Client: The target is a DivIVA domain-containing protein from Nocardioides: MALSPHDIESQRFTPVRLRHGYEMSAVDELLDQASAAHTALIQENDDLEARRVDPREVPGGPATMRVMRPEAVREARFEQVRWREGYDIGEVDDFLAAVEASLRELHQRNDALHRG

My starting antibody Fv is: VH: DVQLQESGPSLVKPSQTLSLTCSVTGDSVSRYFWSWIRKFPGNRLEYMGYVNKKGKTYYNPSLKSRISITRDTSKNQYYLDLNSVTTEDTATYYCANGDLAYWGQGTLVTVSA VL: DIVLTQSPATLSVTPGNSVSLSCRASQSVDLSFHWYQQKSHESPRLLIKFVSMRASGIPSRFSGSGSGTDFTLSINSVETEDFGMYFCQQWSNNLYTFGGGTKLEIK

Folding the sequences together gives this model.
């Protein structure tokens, strides 16, 4: 099962100032890329399953080769900040684990659909 | 901590526009999705719609001709307008953040002549 | 639209016993499936997100499971503060939809 782009775009994290948190804009940028990858993979997977598109006619090649991969989420590093607002580290880490797993499932499904 | 609080009239006449304000503290309305939900008598919950961080809106199709959600980032508020109300719009109205993790306390709006 | 059907409508339980609440979707649902608690005169409270992930501050006696069309909220050793309404909720096609709720009440 996968997350939706909406799940990723709507996720809120607790702002913190008096303890270390992740720098907000870096987390936001990663999640924007993850949401875009989910959008592209879900759409292409649905089109391929419904036979609305031929796997060999996908412009620019398979979505799995063009969008953020789950390893990019797993390996992401964020500047930690204190004395200005950052995101709660635990909340971000927990959600990114879910995002990584979701993205991996979508990539694996896309790979399978392109192999036939 | 983020807190949300609804404000507006508790009584609205049929055919008028119901207008509610959600005041947000502890976070910025410019950064996330912000939602309106209502609960009818008999405990039925209905999602009404949201405004996203880019200011784009999405509305429940059952309401799309009557609903407007807007925001004012300088006041850290967002708003619900529901046009042409009937008695069937009587409900407790909640504002909530986009993943519905934080909800306002709710405000009962009665539509009655 | 996806319809969520919760059963039973009312569940009576003695504190200390365990219960399971059922939610069935009319179509398969992804990880965008969540559980809420609403006590009398309170706002809904998120309990479980993404099928099985407890929300912040939710006691470990709450757990969620399921996939596809069948989902379960389990409460291990019900406490008196757990009585109230429980709603399942899903997202698809730019719309959250809610189940009709299960009332958990003292036996």
């Amino acid at each position: 099962m996968a997350l939706s782009p909406h799940d990723i775009e709507s996720q809120r994290f607790t702002p913190v100032r008096l303890r270390h948190g992740y720098e907000m804009s870096a987390v936001d940028e990663l999640l924007d890329q993850a949401s875009a990858a989910h959008t592209a993979l879900i759409q292409e997977n649905d089109d391929l399953e419904a036979r609305r598109v031929d796997p060999r006619e996908v412009p620019g090649g398979p979505a799995t080769m063009r969008v953020m991969r789950p390893e990019a989420v797993r390996e992401a590093r964020f500047e930690q900040v204190r004395w200005r607002e950052g995101y709660d580290i635990g909340e971000v880490d927990d959600f990114l684990a879910a995002v990584e797993a979701s993205l991996r499932e979508l990539h694996q499904r896309n790979d399978a659909l392109h192999r036939g | 901590d983020v807190q949300l609080q609804e404000s507006g009239p508790s009584l609205v006449k049929p055919s008028q526009t119901l207008s509610l304000t959600c005041s947000v503290t502890g976070d910025s309305v410019s950064r996330y999705f912000w939602s309106w939900i209502r609960k009818f008598p008999g405990n039925r919950l209905e999602y009404m719609g949201y405004v996203n961080k880019k200011g784009k809106t999405y509305y429940n199709p059952s309401l799309k001709s009557r609903i407007s959600i807007t925001r004012d980032t300088s006041k850290n508020q967002y708003y619900l307008d529901l046009n042409s109300v009937t008695t069937e719009d009587t409900a407790t109205y909640y504002c909530a953040n986009g993943d519905l993790a934080y909800w306002g306390q709710g405000t009962l709006v009665t539509v009655s002549a | 639209d996806i319809v969520l059907t919760q059963s039973p409508a009312t569940l009576s339980v003695t504190p200390g016993n365990s219960v399971s609440l059922s939610c069935r979707a009319s179509q398969s649902v992804d990880l965008s499936f969540h559980w809420y608690q609403q006590k009398s005169h309170e706002s809904p409270r998120l309990l479980i997100k993404f099928v099985s992930m407890r929300a912040s501050g939710i006691p470990s006696r709450f757990s969620g499971s399921g996939s596809g069309t069948d989902f379960t909220l389990s409460i291990n050793s019900v406490e008196t503060e757990d009585f109230g309404m429980y709603f399942c909720q899903q997202w698809s096609n730019n719309l959250y939809t809610f189940g009709g709720g299960t009332k958990l009440e003292i036996k």

Consultant: All structures and binding outcomes here are computed, not measured.

Client: Numbering each chain sequentially, with H: for heavy, L: for light and no prefix for the target, does H:Y32E give better affinity?

Consultant: No, predicted affinity is far poorer. H:Tyr32 in CDR-H1 rests against Arg12 and Tyr87 and hydrogen-bonds to the latter. With glutamate, the complex has no reliable pose. An acid might seem suited to Arg12, but a flat ring probably serves better here.

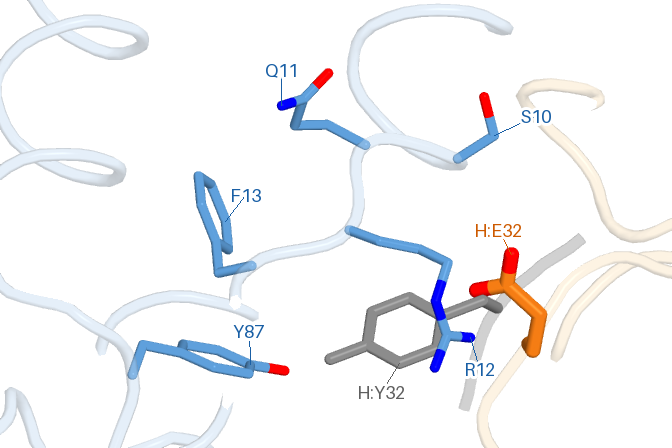
H:Y32E is shown near Arg12 and Tyr87, with the old side chain gray, the new one orange and target residues blue. Only one of the repeated predictions is pictured each time, with dashes for its possible hydrogen bonds; the discussion ignores those that don't recur across predictions.

Client: Does H:G98Y strengthen binding?

Consultant: No, modelled binding gets weaker. H:Gly98 in CDR-H3 just grazes His6 and Ser10. The variant cannot be placed with confidence, so it is only an inference that a large ring lacks room.

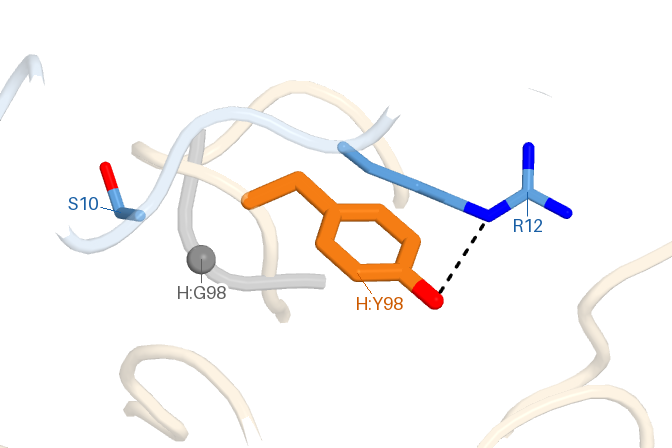
H:G98Y is shown with Ser10 and Arg12.

Client: Would L:L31V with L:F50Y make binding worse or better?

Consultant: Worse, by prediction. L:Leu31 in CDR-L1 lies against Met1 and Ala2, while L:Phe50 in CDR-L2 meets Leu3, Asp7 and Phe95. The new pose is uncertain. A shorter side chain or an added hydroxyl could each disturb this largely nonpolar patch.

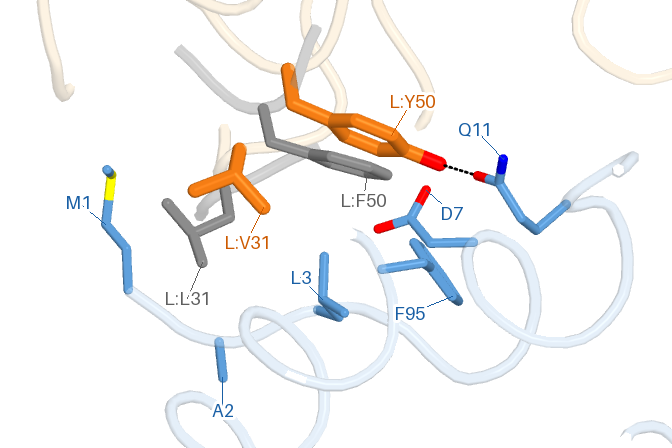
L:F50Y and L:L31V are shown with Met1, Ala2, Leu3, Asp7 and Phe95.

Client: Assume L:D30W and L:F50I are introduced. Is binding predicted to drop?

Consultant: Yes, it is predicted to drop. L:Asp30 only brushes Met1 and Ala2, and tryptophan adds considerable bulk there, while isoleucine removes the ring facing Leu3 and Phe95. No dependable pose emerges, and either mutation could be responsible.

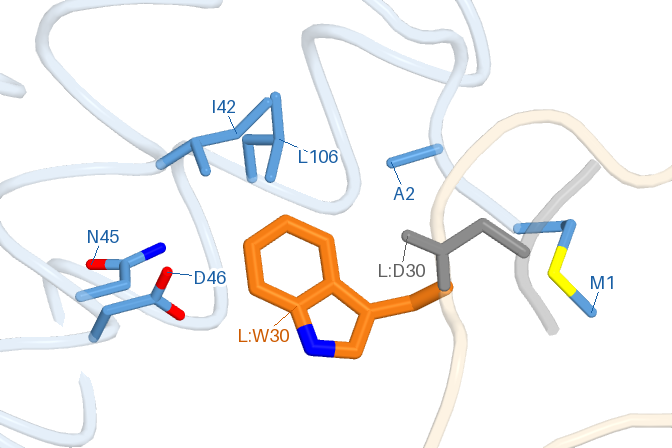
L:D30W is shown with Met1, Ala2, Ile42 and Leu106.

Client: What is the expected outcome of H:R31K with L:Y96W?

Consultant: Likely greatly impaired. H:Arg31 touches Met24, forms a salt bridge with Asp28 and hydrogen-bonds to Tyr87. L:Tyr96 in CDR-L3 both packs against and hydrogen-bonds to His6. The variant's placement is unresolved, but lysine offers fewer hydrogen-bonding options and tryptophan is larger and lacks the hydroxyl, so both may cost something.

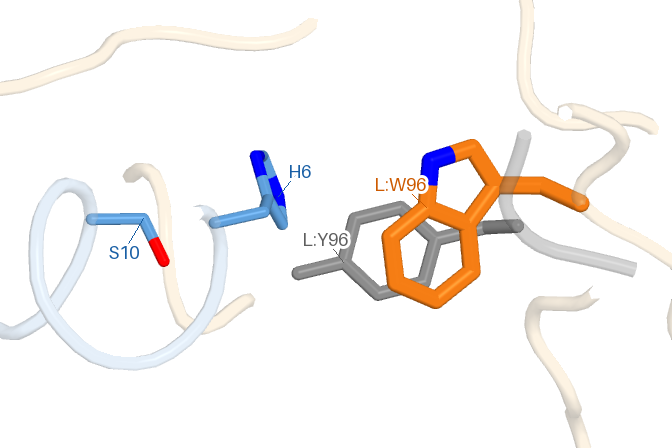
L:Y96W is overlaid on the earlier pose beside His6 and Ser10.

Client: Tell me whether L:S32K affects binding.

Consultant: It seems to: predicted binding weakens sharply. L:Ser32 in CDR-L1 hydrogen-bonds to Asp7. Lysine could in principle pair with that acid, yet gives no trustworthy pose, suggesting that the space suits a short polar group.

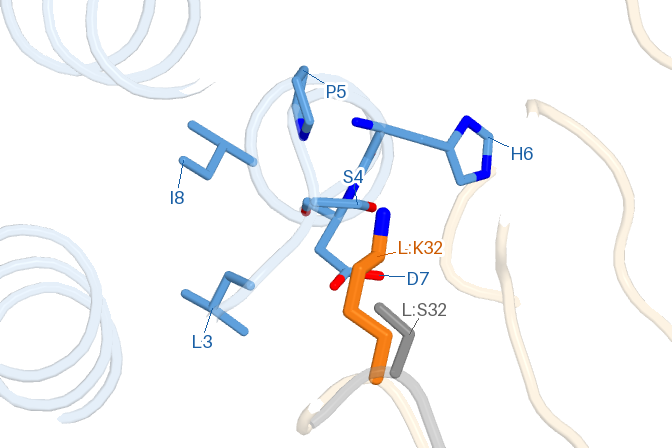
L:S32K is overlaid on the earlier pose near Ser4, His6 and Asp7.

Client: Do H:Y32H and L:D30E give better affinity than the starting design?

Consultant: Yes, far better predicted affinity, and this pair becomes the template for the next step. L:Glu30, one carbon longer than aspartate, hydrogen-bonds to the Ala2 backbone and forms a salt bridge with Arg109. H:His32 keeps a ring on Arg12 but gives up Tyr87. Elsewhere, H:Lys53 trades its Asp32 salt bridge for a hydrogen bond to the Glu9 backbone, and H:Arg31 loses Met24 and Tyr87. Glutamate's reach is a plausible contributor, though this step doesn't separate the mutations.

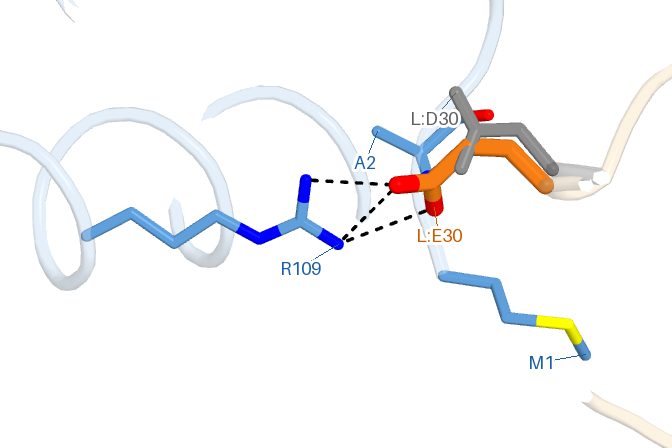
L:D30E is shown with Met1, Ala2 and Arg109.

Client: Does H:G26D with L:L31Y strengthen binding?

Consultant: No, computed binding gets much weaker. H:Gly26 skims Arg12, whereas aspartate finds no lasting contact. L:Leu31 covers Met1, Ala2 and Leu3 and shares a backbone hydrogen bond with Ala2, but tyrosine only packs against Ala2 and Ile42. L:Glu30 also loses its Ala2 bond and sits near the like-charged Glu49. The bigger ring may disrupt the hold on the target's N-terminus.

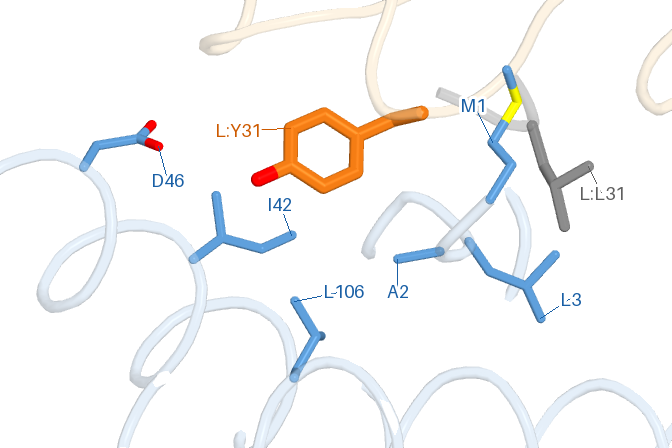
L:L31Y is shown near Ala2 and Ile42, with the old binder overlaid on the new pose.

Client: Would H:V29I make binding worse or better?

Consultant: Neither, by prediction, so the template stays. This CDR-H1 position has no steady target contact with either side chain, which may be why an extra carbon matters little. H:Tyr102 picks up packing against Arg12 without evident benefit.

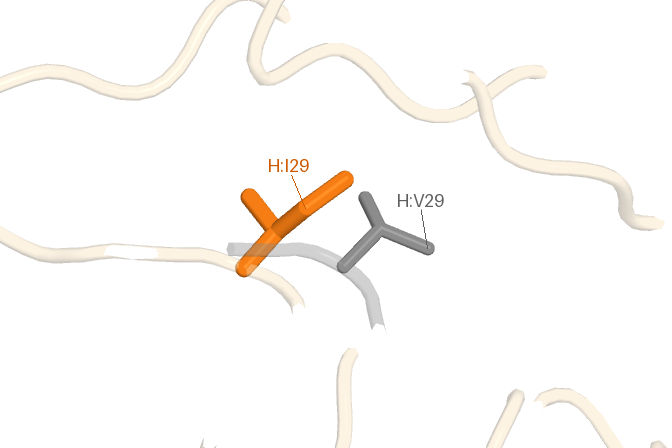
H:V29I is shown with no target residue close enough to draw.

Client: Suppose H:D99G and L:L31M go in. Is binding predicted to drop?

Consultant: No, it is predicted to stay level, and neither is kept. H:Asp99 in CDR-H3 only grazes Ser10, Gln11 and Arg12, so glycine, still brushing Ser10, probably sacrifices little. Methionine, flexible and nonpolar, preserves leucine's packing on the target's first three residues and the backbone bond to Ala2.

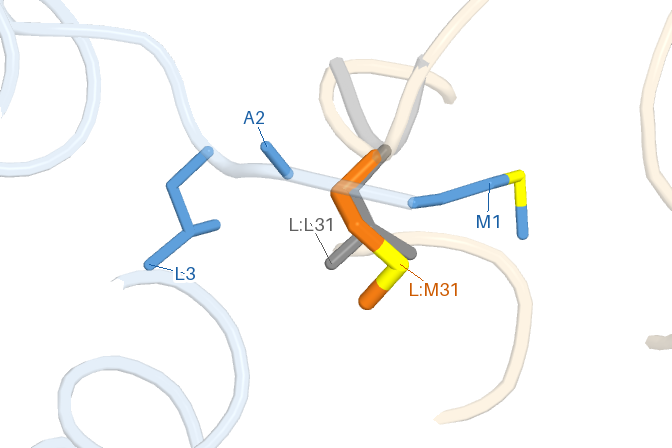
L:L31M is shown with Met1, Ala2 and Leu3.

Client: What is expected of L:E30D with L:S52N, relative to the template?

Consultant: Likely greatly impaired. Back at aspartate, L:30 touches Met1 but loses the Ala2 hydrogen bond and the Arg109 salt bridge. H:Lys53 also lets go of Glu9. Since L:52 in CDR-L2 makes no stable target contact either way, the shorter acid is the likelier cause: same charge, too little reach.

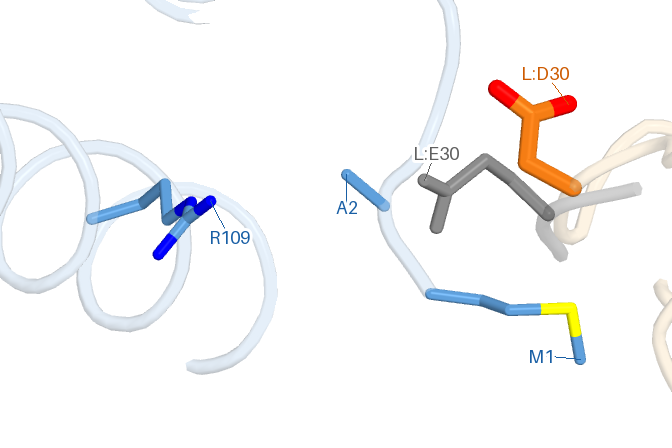
L:E30D is shown with Met1, Ala2 and Arg109.

Client: Tell me whether H:G98N with L:L31I affects binding.

Consultant: It seems to: modelled binding weakens greatly. Asparagine adds a side chain where glycine skirts His6 and Ser10, and isoleucine moves a branch closer to the backbone that bonds to Ala2. Without a reliable pose, either is suspect, as tyrosine at H:98 and the similarly branched valine at L:31 also accompany losses.

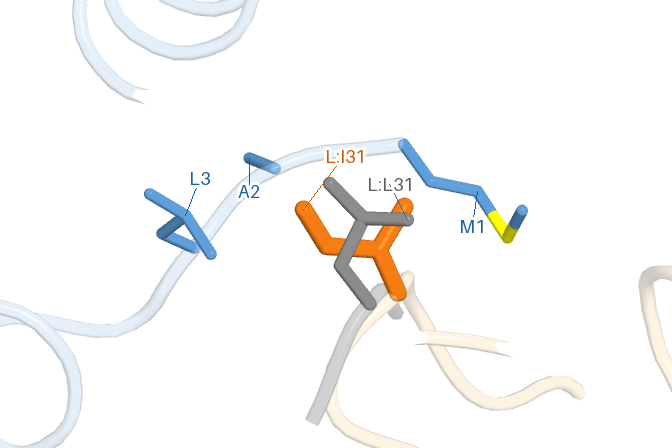
L:L31I is overlaid on the earlier pose beside Met1, Ala2 and Leu3.

Client: Does H:Y50H give better affinity than the template has?

Consultant: Yes, predicted affinity is better, and the mutation joins the template. Both rings at this CDR-H2 position lie against His6. The gains appear elsewhere: H:Asp27 packs against Arg12 and Pro15, and H:Asp99 against Ser10. Perhaps the smaller ring lets the heavy chain settle closer.

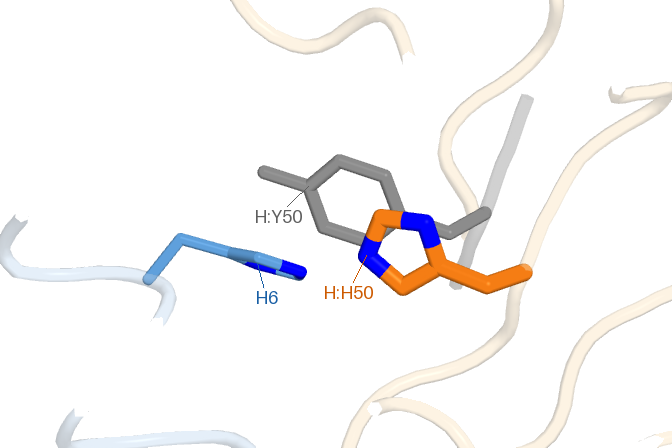
H:Y50H is shown with His6.

Client: Does H:R31L with L:W91H strengthen binding?

Consultant: No, it is predicted to weaken. In this template H:Arg31 touches Met24 and pairs with Glu85, whereas leucine has no charge and hardly reaches Met24. Histidine at L:91 in CDR-L3 still meets His6, with a smaller ring. Its neighbors gain hydrogen bonds to Ser4 and His6, but these apparently don't offset the losses, which include the H:Asp1 salt bridge to Arg12 and packing on Ser10 and Met1.

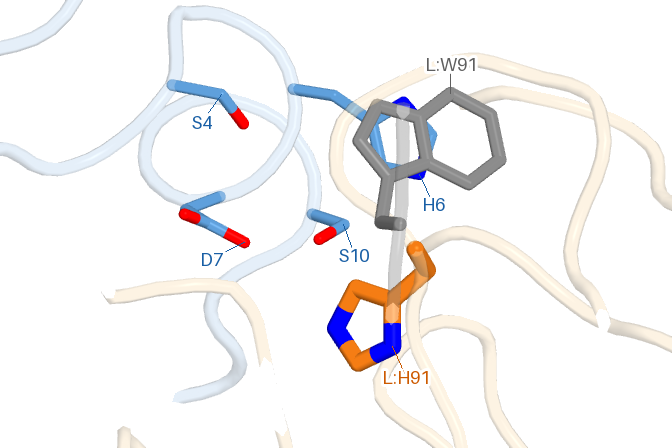
L:W91H is shown with Ser4, His6, Asp7 and Ser10.

Client: Would H:G26R with H:N97R make binding worse or better?

Consultant: Far worse, as computed. H:Arg26 loses glycine's light touch on Arg12 and Pro15. H:Asn97 in CDR-H3 scarcely meets Arg12, but arginine presses a second positive charge against it. H:Asp1 loses its salt bridge to Arg12, and H:Val2 and H:Asp27 their packing on it, so repulsion is a reasonable explanation.

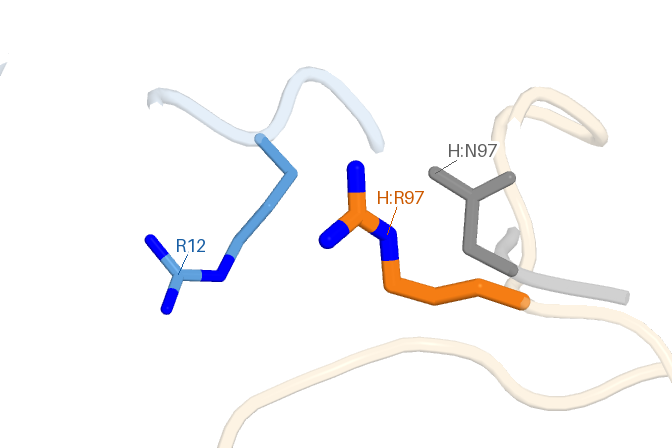
H:N97R is shown with Arg12.

Client: Assume L:L31G and L:Y96F are introduced. Is binding predicted to drop?

Consultant: Yes, it is predicted to drop steeply. Glycine removes the side chain covering Met1 through Leu3, and phenylalanine lacks the hydroxyl for hydrogen bonding to His6. Either loss could matter, and the resulting pose is too uncertain to interpret.

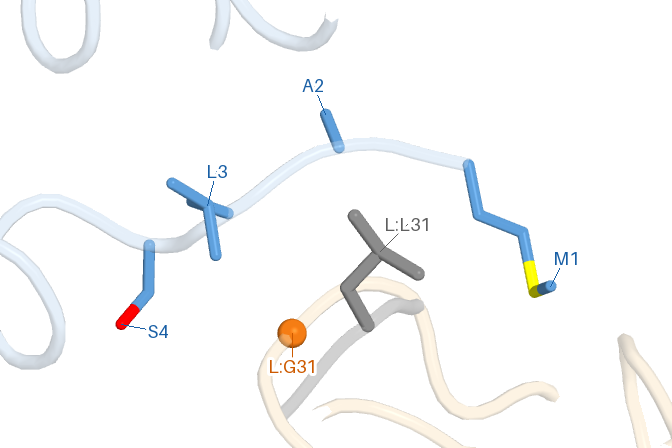
L:L31G is overlaid on the earlier pose beside Met1, Ala2, Leu3 and Ser4.

Client: What is the expected outcome of H:G26H with H:D99N?

Consultant: Likely improved, and both enter the template. H:His26 only brushes Arg12 and Pro15, as glycine does, and H:Asn99 keeps aspartate's packing against Ser10 while shedding the charge. The contacts don't explain the gain, and neither mutation can take sole credit.

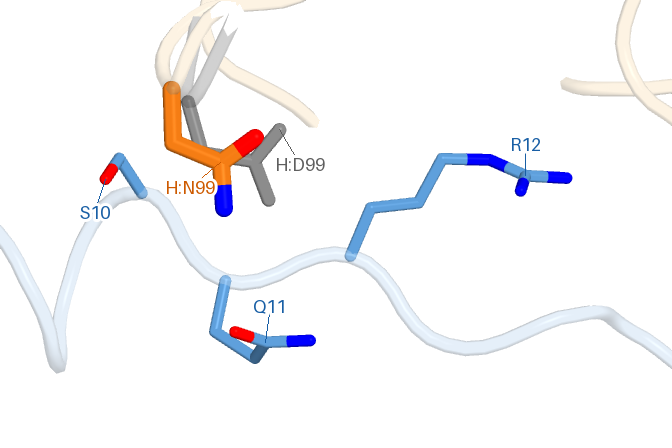
H:D99N is shown with Ser10, Gln11 and Arg12.

Client: Tell me whether H:F33I with L:Y96S affects binding.

Consultant: It seems to: predicted binding weakens greatly. Isoleucine at H:33 in CDR-H1 retains phenylalanine's contacts with His6, Glu9 and Ser10, but serine at L:96 loses the His6 hydrogen bond, presumably being too short. The heavy chain gains some contacts with His6 and Arg12, while H:Asp1 loses Arg12, L:Phe50 loses Phe95 and L:Val51 loses Met1. The missing tyrosine may matter most, though it isn't changed alone.

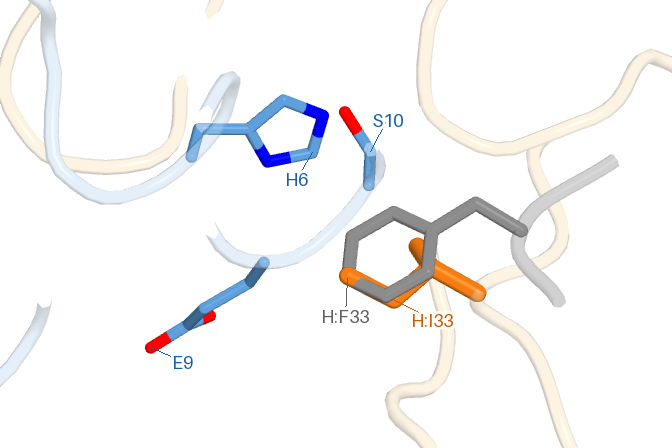
H:F33I is shown with His6, Glu9 and Ser10.

Client: Which design comes out best overall?

Consultant: The one carrying H:G26H, H:Y32H, H:Y50H, H:D99N and L:D30E. It is predicted to bind far better than the start, with a confidently modelled interface: VH: DVQLQESGPSLVKPSQTLSLTCSVTHDSVSRHFWSWIRKFPGNRLEYMGHVNKKGKTYYNPSLKSRISITRDTSKNQYYLDLNSVTTEDTATYYCANGNLAYWGQGTLVTVSA VL: DIVLTQSPATLSVTPGNSVSLSCRASQSVELSFHWYQQKSHESPRLLIKFVSMRASGIPSRFSGSGSGTDFTLSINSVETEDFGMYFCQQWSNNLYTFGGGTKLEIK

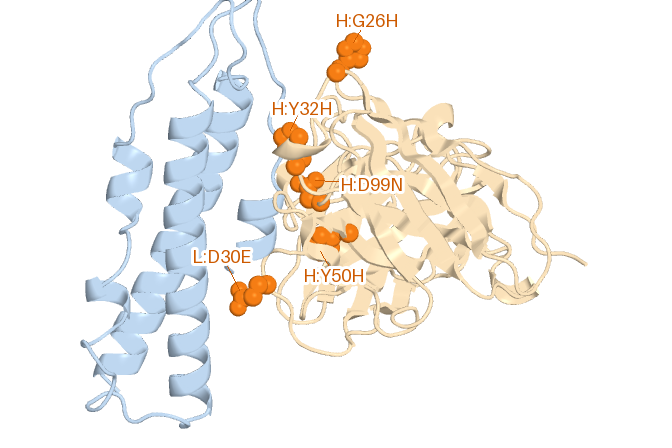
The whole final complex shows the target in pale blue and the binder in pale orange, with side chains that differ from the start as orange spheres.

Client: What does this target want from a binder?

Consultant: The predictions favor a hold on three areas. At the target's N-terminus, they favor an acid at L:30 long enough to reach Ala2 and Arg109, leucine or methionine at L:31, a small hydrogen-bonding residue at L:32 for Asp7, and L:Phe50 against Leu3 and Phe95.

Around His6 and Ser10, they favor the rings of H:Phe33 and L:Trp91, the hydrogen bond from L:Tyr96, and histidine over tyrosine at H:50, with H:Asn99 on Ser10 and H:Lys53 bonding to the Glu9 backbone. Around Arg12, they favor the acids H:Asp1 and H:Asp27, plus packing from H:Val2, H:Tyr102 and a ring at H:32.

Single mutations argue against glutamate at H:32, lysine at L:32 and bulk at H:98. With less certainty, since the mutations come in pairs, the predictions also disfavor a positive charge at H:97, a shorter acid at L:30, replacing L:Tyr96 or L:Phe50, and glycine, tyrosine or beta-branched residues at L:31.